Editing an antibody against a DUF3006 protein

The target is a DUF3006 domain-containing protein from Nanoarchaeota, possibly just one domain of it. The site spans a C-terminal helix, the tail beyond it, and neighbouring strands and loops. Every structure and binding outcome described here is computed, not measured.

Target sequence: MYESFDYIKEGIIYGKIKNIMKDKVIIEISGKEYAFDKPVDINKLNLGDYVRFYMKNNNIIYIEKISQNLYENIKKILESLNE

Starting antibody Fv: VH: QVQLVQSGAEVKKPGASVKVSCKASGYTFTKPSLHWVRQAPGQGLEWMGRIRPSSGTTKYAPRLQDRVTMTRDTSTSTVYMELSSLRSEDTAVYYCARFIHNLLHSTDVWGQGTTVTVSS VL: DVVMTQSPLSLPVTLGQPASISCKSSQSLVDNNGITFLNWFQQRPGQSPRRLIYKIFGRVSGVPDRFSGSGSGTDFTLKISRVEAEDVGVYYCMQMSQDTSTFGQGTRLEIK

Modelled complex:
């Protein structure tokens, strides 16, 4: 069972593609898996890709692959801000 | 379910010290820092500092660093803020707060506030 | 230390009209990865503050879409597209860093 996505109304989110299904894409965000309706630009993405995507009203408006290094750097900065 | 519950109101004279507590529940106390923010009557918010509960490591606002001390007791999931050499301008509501940032979003939890009144 | 300067400090607005609040930092808030930790908080009368906006334009769940954030570098803006009675309160920008954090002095929004 995938998590319900209701954490933000609008914003940029970072995650990892876990599965691409017929109508849905599954993205891991901070250790949890979420299901989203497939955006039109999903066909440029593969399982295991790290992504940055713009969310508005529970829909992915735009999504792009990012490097693992960028993804990990963002995680480290956020963790250090919590400390 | 996450809660920060603060100690009760305090009345102090100039030159004294005050120690305010903030008890955390509903999450793993030792991971995120807890922040202290104060608000004098009719004034804005002032960040005082933060403490990391796991290590006791602190960072203080430069304006207050000579008078503020933050500590924690991990056995009771409680942080403390002590302000010394009190002046009338230290009269304020003192809040503890937890700020979390992750890949998804940012969230906060605030204590209910503790009124400290400094009067002669 | 980073100084955050808000304007205006007092903002009377007619219901249904837009509102705009400016926040300027004394130095750039962009980190080495191009990320800026600029937040907007709302404090309603008699309540603890709550976060509305994070990372310049991210909107927290439960915050109406009439609230939006923008800006870069040293200049940031909070906009309310149509002010409602429940929006009365004081709005603070806040920078957060690995070193220290700083609030702006606040903007009091009132219905005239």
């Amino acid at each position: 069972m995938y998590e319900s996505f209701d954490y933000i109304k609008e914003g940029i989110i970072y995650g990892k593609i876990k599965n691409i299904m017929k109508d849905k894409v599954i993205i891991e965000i901070s250790g949890k898996e979420y299901a989203f309706d497939k955006p039109v630009d999903i066909n440029k993405l593969n399982l295991g890709d790290y992504v940055r995507f713009y969310m508005k009203n529970n829909n992915i408006i735009y999504i792009e692959k990012i490097s693992q290094n960028l993804y990990e750097n963002i995680k480290k900065i956020l963790e250090s801000l919590n400390e | 379910q996450v809660q920060l519950v603060q100690s009760g109101a305090e009345v102090k004279k100039p030159g004294a010290s005050v120690k305010v507590s903030c008890k955390a529940s509903g999450y793993t106390f030792t991971k995120p820092s807890l922040h202290w923010v104060r608000q004098a009557p009719g004034q804005g918010l002032e960040w005082m500092g933060r403490i990391r509960p796991s290590s006791g490591t602190t960072k203080y606002a430069p304006r207050l660093q000579d008078r503020v001390t933050m500590t924690r007791d991990t056995s009771t999931s409680t942080v403390y803020m002590e302000l010394s050499s009190l002046r009338s301008e230290d009269t304020a509501v003192y809040y503890c707060a937890r700020f979390i940032h992750n890949l998804l979003h940012s969230t906060d939890v605030w204590g209910q506030g503790t009124t400290v009144t400094v009067s002669s | 230390d980073v100084v955050m300067t808000q304007s205006p400090l007092s903002l009377p607005v007619t219901l249904g009209q837009p509102a705009s609040i400016s926040c300027k930092s004394s130095q750039s808030l962009v980190d080495n990865n191009g990320i800026t930790f600029l937040n907007w908080f709302q404090q309603r009368p008699g309540q603890s503050p709550r976060r509305l906006i994070y990372k310049i334009f991210g909107r927290v769940s439960g915050v109406p879409d009439r609230f939006s954030g923008s800006g870069s570098g040293t200049d940031f803006t909070l906009k309310i597209s149509r002010v409602e009675a429940e929006d009365v309160g004081v709005y603070y920008c806040m920078q957060m860093s690995q070193d220290t954090s700083t609030f702006g002095q606040g903007t009091r929004l009132e219905i005239k």

HC and LC mark the antibody's heavy and light chains, each numbered sequentially as shown. At the start, HC Leu103 and Leu104 of CDR-H3 rest on largely hydrophobic target surface. CDR-H1 meets the target's tail, CDR-L1 lies along its helix, and CDR-L2 follows the stretch from Asp6 to Ile12. Each mutant is compared with the best design so far, called the parent sequence.

What happens with HC L103D? The mutant comes out behind in the prediction. HC Leu103 nestles against the target's Tyr14, Tyr71, Lys75 and Leu78. The aspartate version cannot be placed reliably, but a short, charged side chain would probably give up that packing and be costly to shield from water.

How does HC L103Y fare, together with HC F99T? This pair also falls behind in the prediction, and no dependable model of the complex emerges. Tyrosine brings a ring and a hydroxyl to the leucine's hydrophobic site. HC Phe99 only grazes target Asn82, though it might support the CDR-H3 loop, so either edit could be responsible.

What about HC R50K with LC V60E? The prediction puts the mutant behind the parent sequence. HC Arg50 has only a glancing contact with target Glu83, as does LC Val60 with target Tyr7, Ile8 and Lys9. With the new arrangement uncertain, these faint contacts do not explain the result.

What follows from the acidic edits HC S33D and LC I35E? The mutant comes out far behind in the prediction. HC Ser33 hydrogen-bonds to the backbone of target Asn82 and Glu83, while LC Ile35 leans on target Ile74. There is no trustworthy new structure, but one acid might repel Glu83 and the other spoil a hydrophobic contact.

Where does HC R52Y, in CDR-H2, leave the design? It ends up behind in the prediction. HC Arg52 lies against Glu83, the target's acidic last residue. Losing a positive charge there is a plausible cause, although the tyrosine's contacts cannot be established.

And if the edit is HC L104W? The mutant again comes out behind in the prediction, so the starting design remains the parent sequence. HC Leu104 fits among target Phe5, Tyr7, Ile13 and Ile29. Tryptophan is also hydrophobic but may be too bulky for that space, an inference with no reliable model to confirm it.

What do HC S33K and LC G58N do together? They come out ahead in the prediction, and both enter the parent sequence. HC Lys33 keeps the serine's backbone hydrogen bond with target Asn82, bonds to the backbone of Ser80 instead of Glu83, and lies against Asn82 and Glu83, where its positive charge may help. LC Gly58 hardly reached target Glu10 and Gly11, whereas the asparagine contacts Gly11 and Ile12 and hydrogen-bonds to the Ile12 backbone. Elsewhere, LC Asn33 gains a hydrogen bond to target Asn73, and LC Phe57 leaves Gly11. Neither edit can be credited alone.

How do the histidine edits HC K31H and LC R59H compare? In the prediction, this mutant lands far behind. HC Lys31 merely brushes the target's tail, but LC Arg59 holds target Glu10 through packing, backbone hydrogen bonding and a salt bridge. Histidine is shorter and mostly neutral, so loss of the salt bridge is a likely cause, though the edits are not separated and the mutant's placement is unresolved.

What comes of HC P32Y with HC S106P? The mutant comes out ahead in the prediction and becomes the parent sequence. HC Pro32 scarcely met target Asn82 and Glu83, while the broad tyrosine ring settles against Asn82. HC residue 106 makes no lasting target contact before or after, although proline could stiffen CDR-H3. HC His101 also regains a hydrogen bond to Asn82, and LC Phe57 returns to target Gly11. Each edit's share is unknown.

What is the effect of LC D31T with LC S61R? The pair comes out behind in the prediction. LC Thr31 sits more firmly on target Ile77 than the aspartate did, LC Arg61 adds a salt bridge with target Asp6 to the serine's contacts, and HC His105 picks up target Ile8. However, HC His101 loses a hydrogen bond to target Asn82, which may outweigh those gains. Added contacts need not make a better design.

How about LC N33Y and LC I35V, both facing the helix? The mutant comes out about level in the prediction, and neither edit is kept. LC Tyr33 still touches target Leu70 and Ile77 but trades the hydrogen bond to Asn73 for packing. LC Val35 preserves the hydrophobic contact with target Ile74. HC Lys33 loses a hydrogen bond to the backbone of target Leu81, with no evident net cost.

What does HC Y32M do on its own? It puts the mutant behind in the prediction. Methionine lies against target Asn82 as tyrosine did, and HC Lys33 loses its bond to the Leu81 backbone. The previous mutant lost that bond too and stayed level, so the contacts offer no full explanation. A flat, rigid ring may support the tail better than a flexible chain.

Do the conservative edits HC I100L and LC D31N matter? The prediction has the mutant roughly even with the parent sequence, which stays as it is. HC Leu100 meets target Asn82 just as isoleucine did, and LC Asn31, like the aspartate, only skims target Ile77.

What happens with HC L103F? This mutant comes out ahead in the prediction, and the edit is carried forward. HC Phe103 retains the leucine's packing with target Tyr71, Lys75 and Leu78 and its backbone hydrogen bond to Ser30. It also reaches Tyr14 and Ile74, suggesting that the larger nonpolar ring fills the space between strand and helix more completely. The earlier tyrosine mutant may therefore have suffered from its hydroxyl or from the accompanying F99T.

What results from HC F103D with LC S101H? The mutant comes out far behind in the prediction. Of the phenylalanine's target contacts, aspartate keeps only Tyr14, and HC His101 loses a hydrogen bond to target Asn82. New contacts from HC Leu104 to target Tyr7 and Ser30, and from LC Arg59 to the Lys9 backbone, do not compensate. LC residue 101 has no consistent target contact in either form, so lost hydrophobic packing is the likelier cause, in keeping with L103D.

The best design overall carries HC P32Y, S33K, L103F and S106P with LC G58N. It comes out far ahead of the start in the prediction, with moderate confidence in its modelled interface.

Final sequence: VH: QVQLVQSGAEVKKPGASVKVSCKASGYTFTKYKLHWVRQAPGQGLEWMGRIRPSSGTTKYAPRLQDRVTMTRDTSTSTVYMELSSLRSEDTAVYYCARFIHNFLHPTDVWGQGTTVTVSS VL: DVVMTQSPLSLPVTLGQPASISCKSSQSLVDNNGITFLNWFQQRPGQSPRRLIYKIFNRVSGVPDRFSGSGSGTDFTLKISRVEAEDVGVYYCMQMSQDTSTFGQGTRLEIK

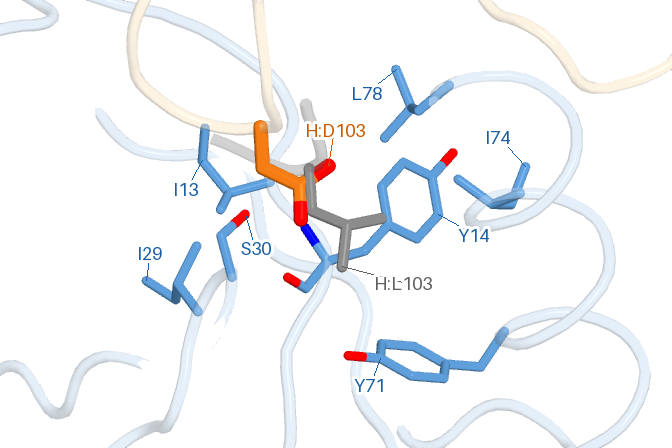
HC L103D is shown near target Tyr14, Tyr71 and Leu78, with the old side chain gray, the new one orange and target residues blue. Here and below, any dashes link polar atoms that lie close in one sampled model; the text goes by what most predictions agree on, which may be fewer bonds.



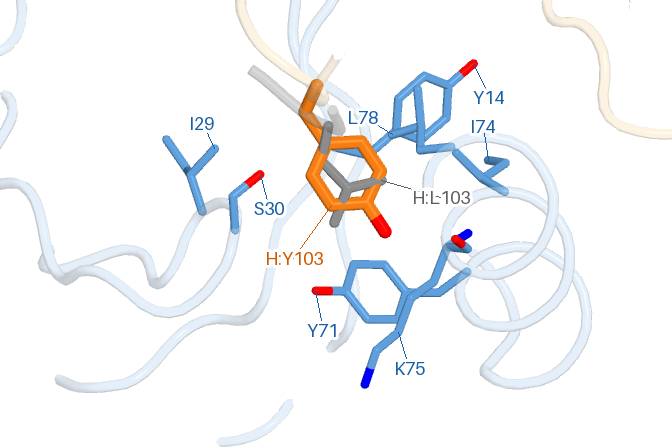
HC L103Y is shown with target Tyr14, Tyr71, Lys75 and Leu78.



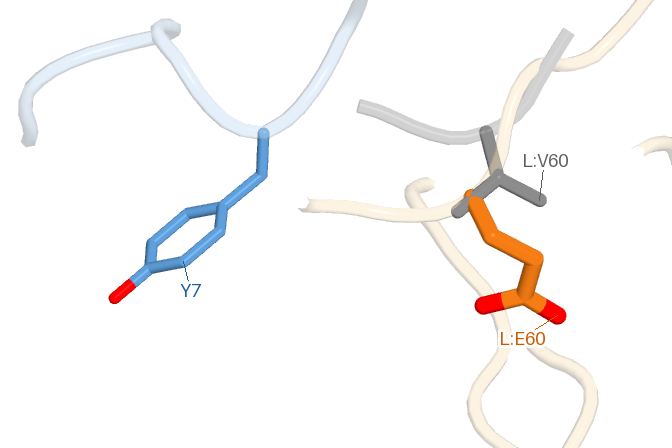
LC V60E is shown beside target Tyr7.



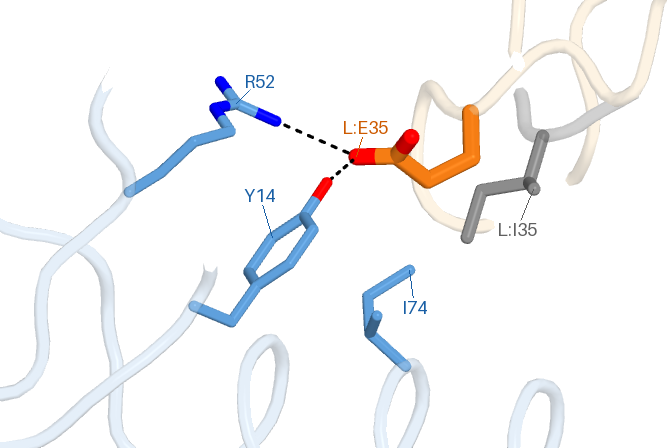
LC I35E is shown with target Tyr14, Arg52 and Ile74.



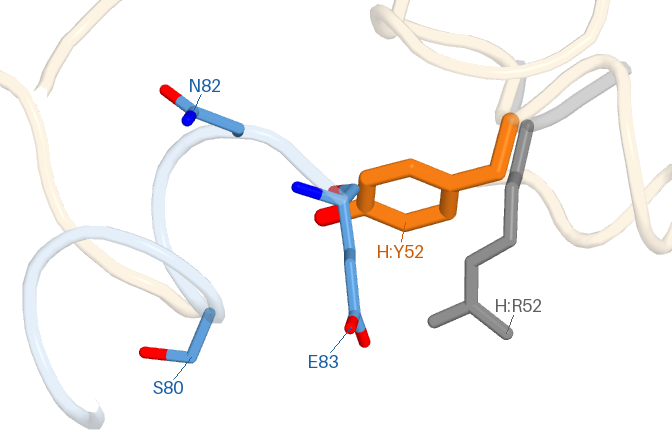
HC R52Y is laid onto the earlier design's pose, near target Ser80, Asn82 and Glu83.



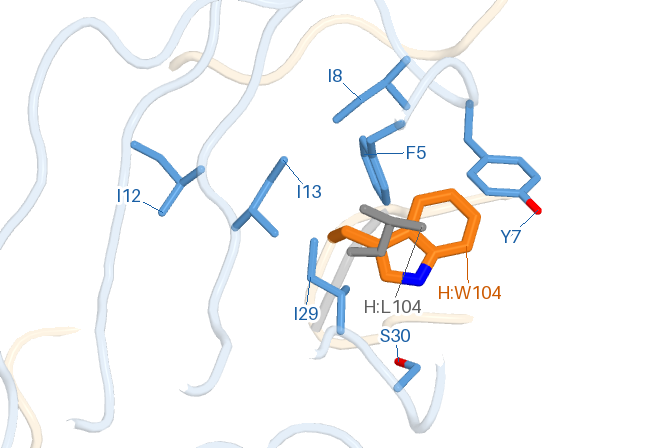
HC L104W is shown among target Phe5, Tyr7, Ile13 and Ile29.



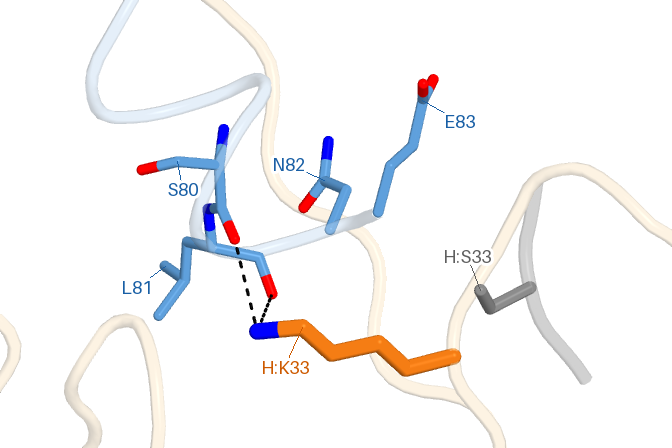
HC S33K is shown with target Ser80 through Glu83.



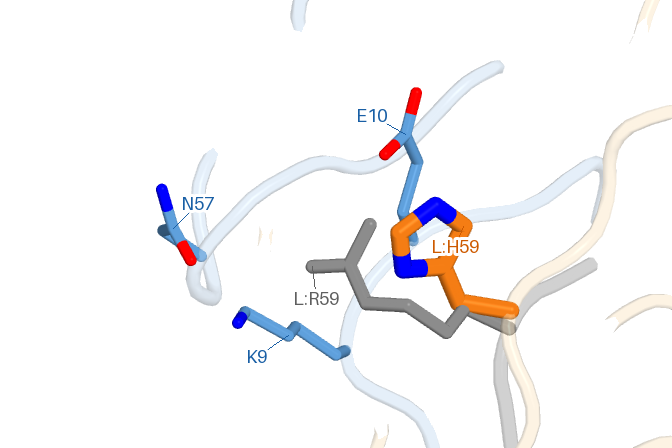
LC R59H is shown with target Lys9, Glu10 and Asn57.



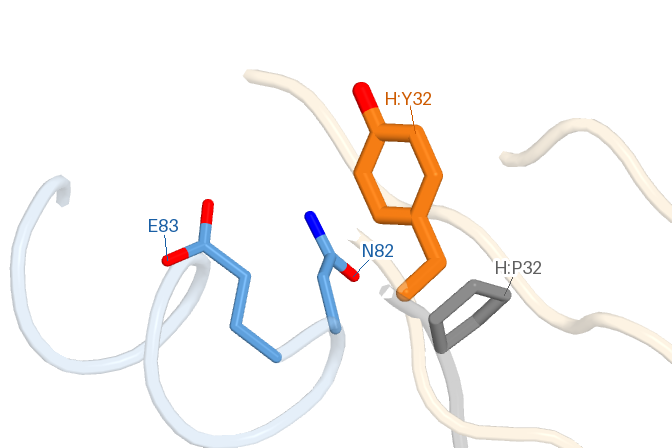
HC P32Y is shown beside target Asn82 and Glu83.



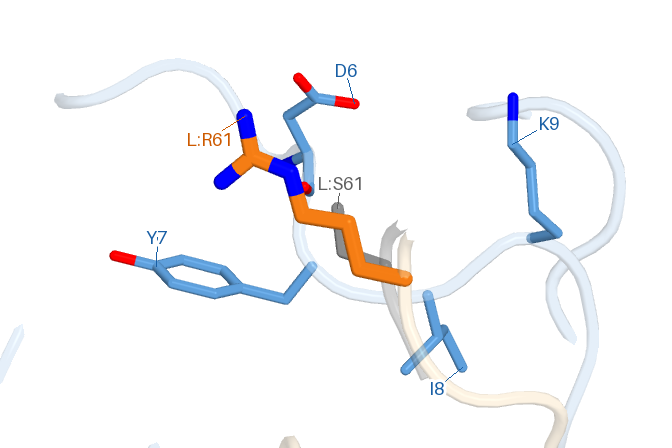
LC S61R is shown with target Asp6 through Lys9.



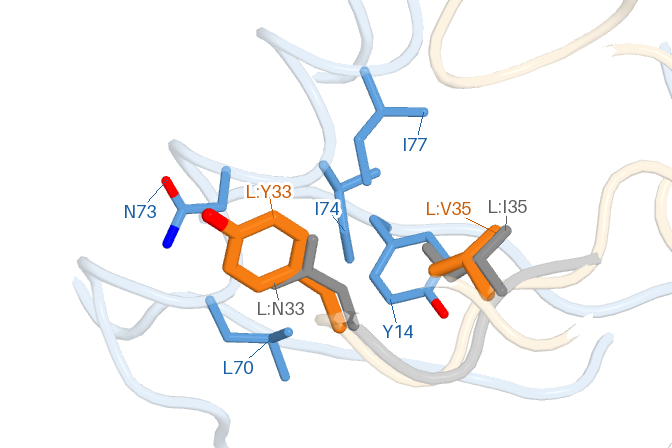
LC N33Y and I35V are shown with target Leu70, Asn73, Ile74 and Ile77.



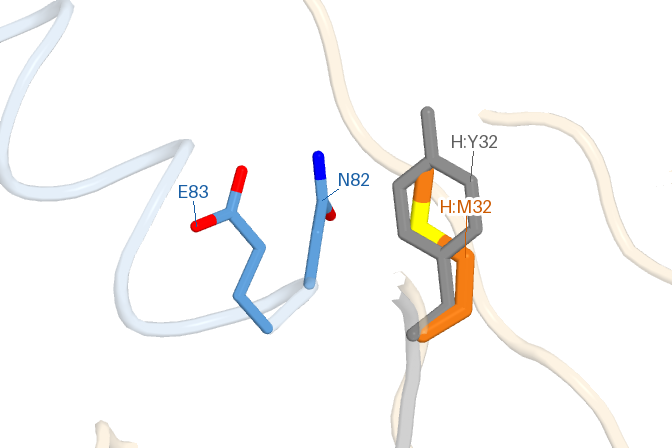
HC Y32M is shown beside target Asn82 and Glu83.



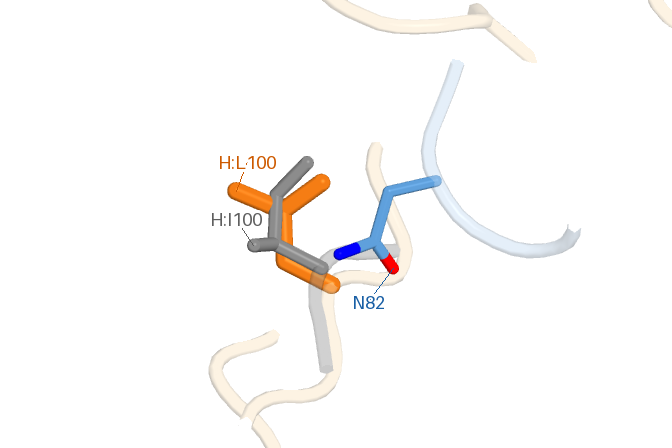
HC I100L is shown beside target Asn82.



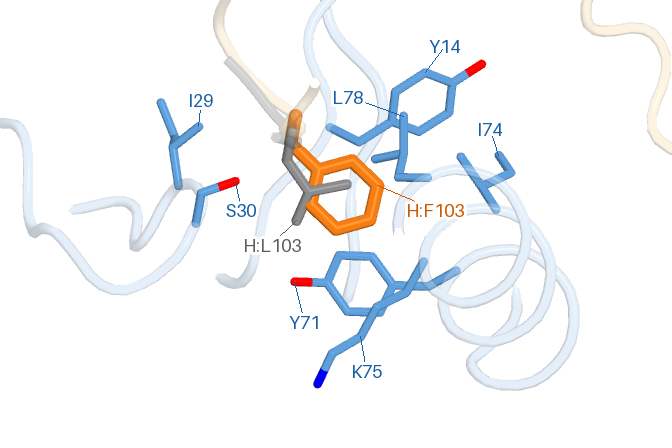
HC L103F is shown among target Tyr14, Tyr71, Ile74 and Leu78.



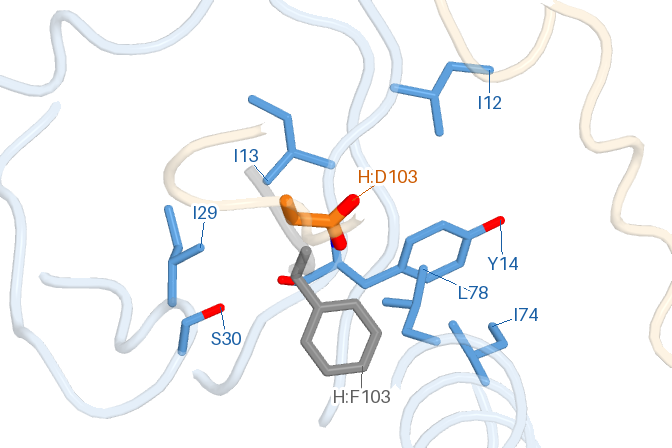
HC F103D is shown with target Tyr14, Ser30, Ile74 and Leu78.



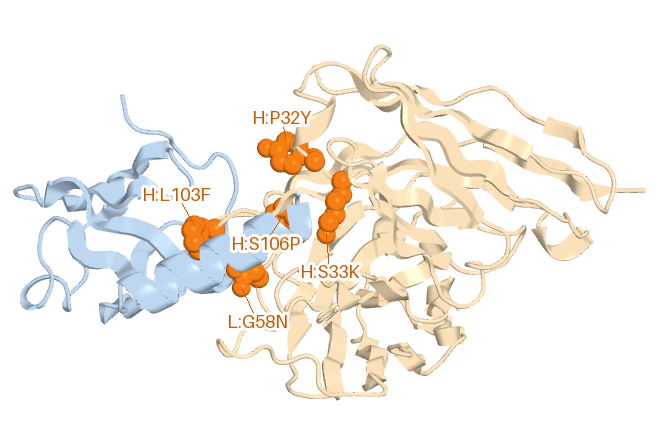
The whole final complex has the target in pale blue and the antibody in pale orange, with side chains that differ from the start as orange spheres.

So what does this target want from a binder? The predictions favor a hydrophobic CDR-H3 tip, with phenylalanine at HC 103 between the target's Tyr14 and its helix, and leucine at HC 104. Around the target's Asn82 and Glu83, they favor tyrosine at HC 32, hydrogen bonding from HC His101, and positive side chains at HC 52 and probably HC 33. On the less direct evidence of paired edits, they also favor arginine at LC 59 facing target Glu10, asparagine at LC 58 reaching the Ile12 backbone, and a branched nonpolar residue at LC 35 against Ile74. They disfavor acids at the hydrophobic contacts, tryptophan's bulk at HC 104, and removing the arginines that face the target's glutamates.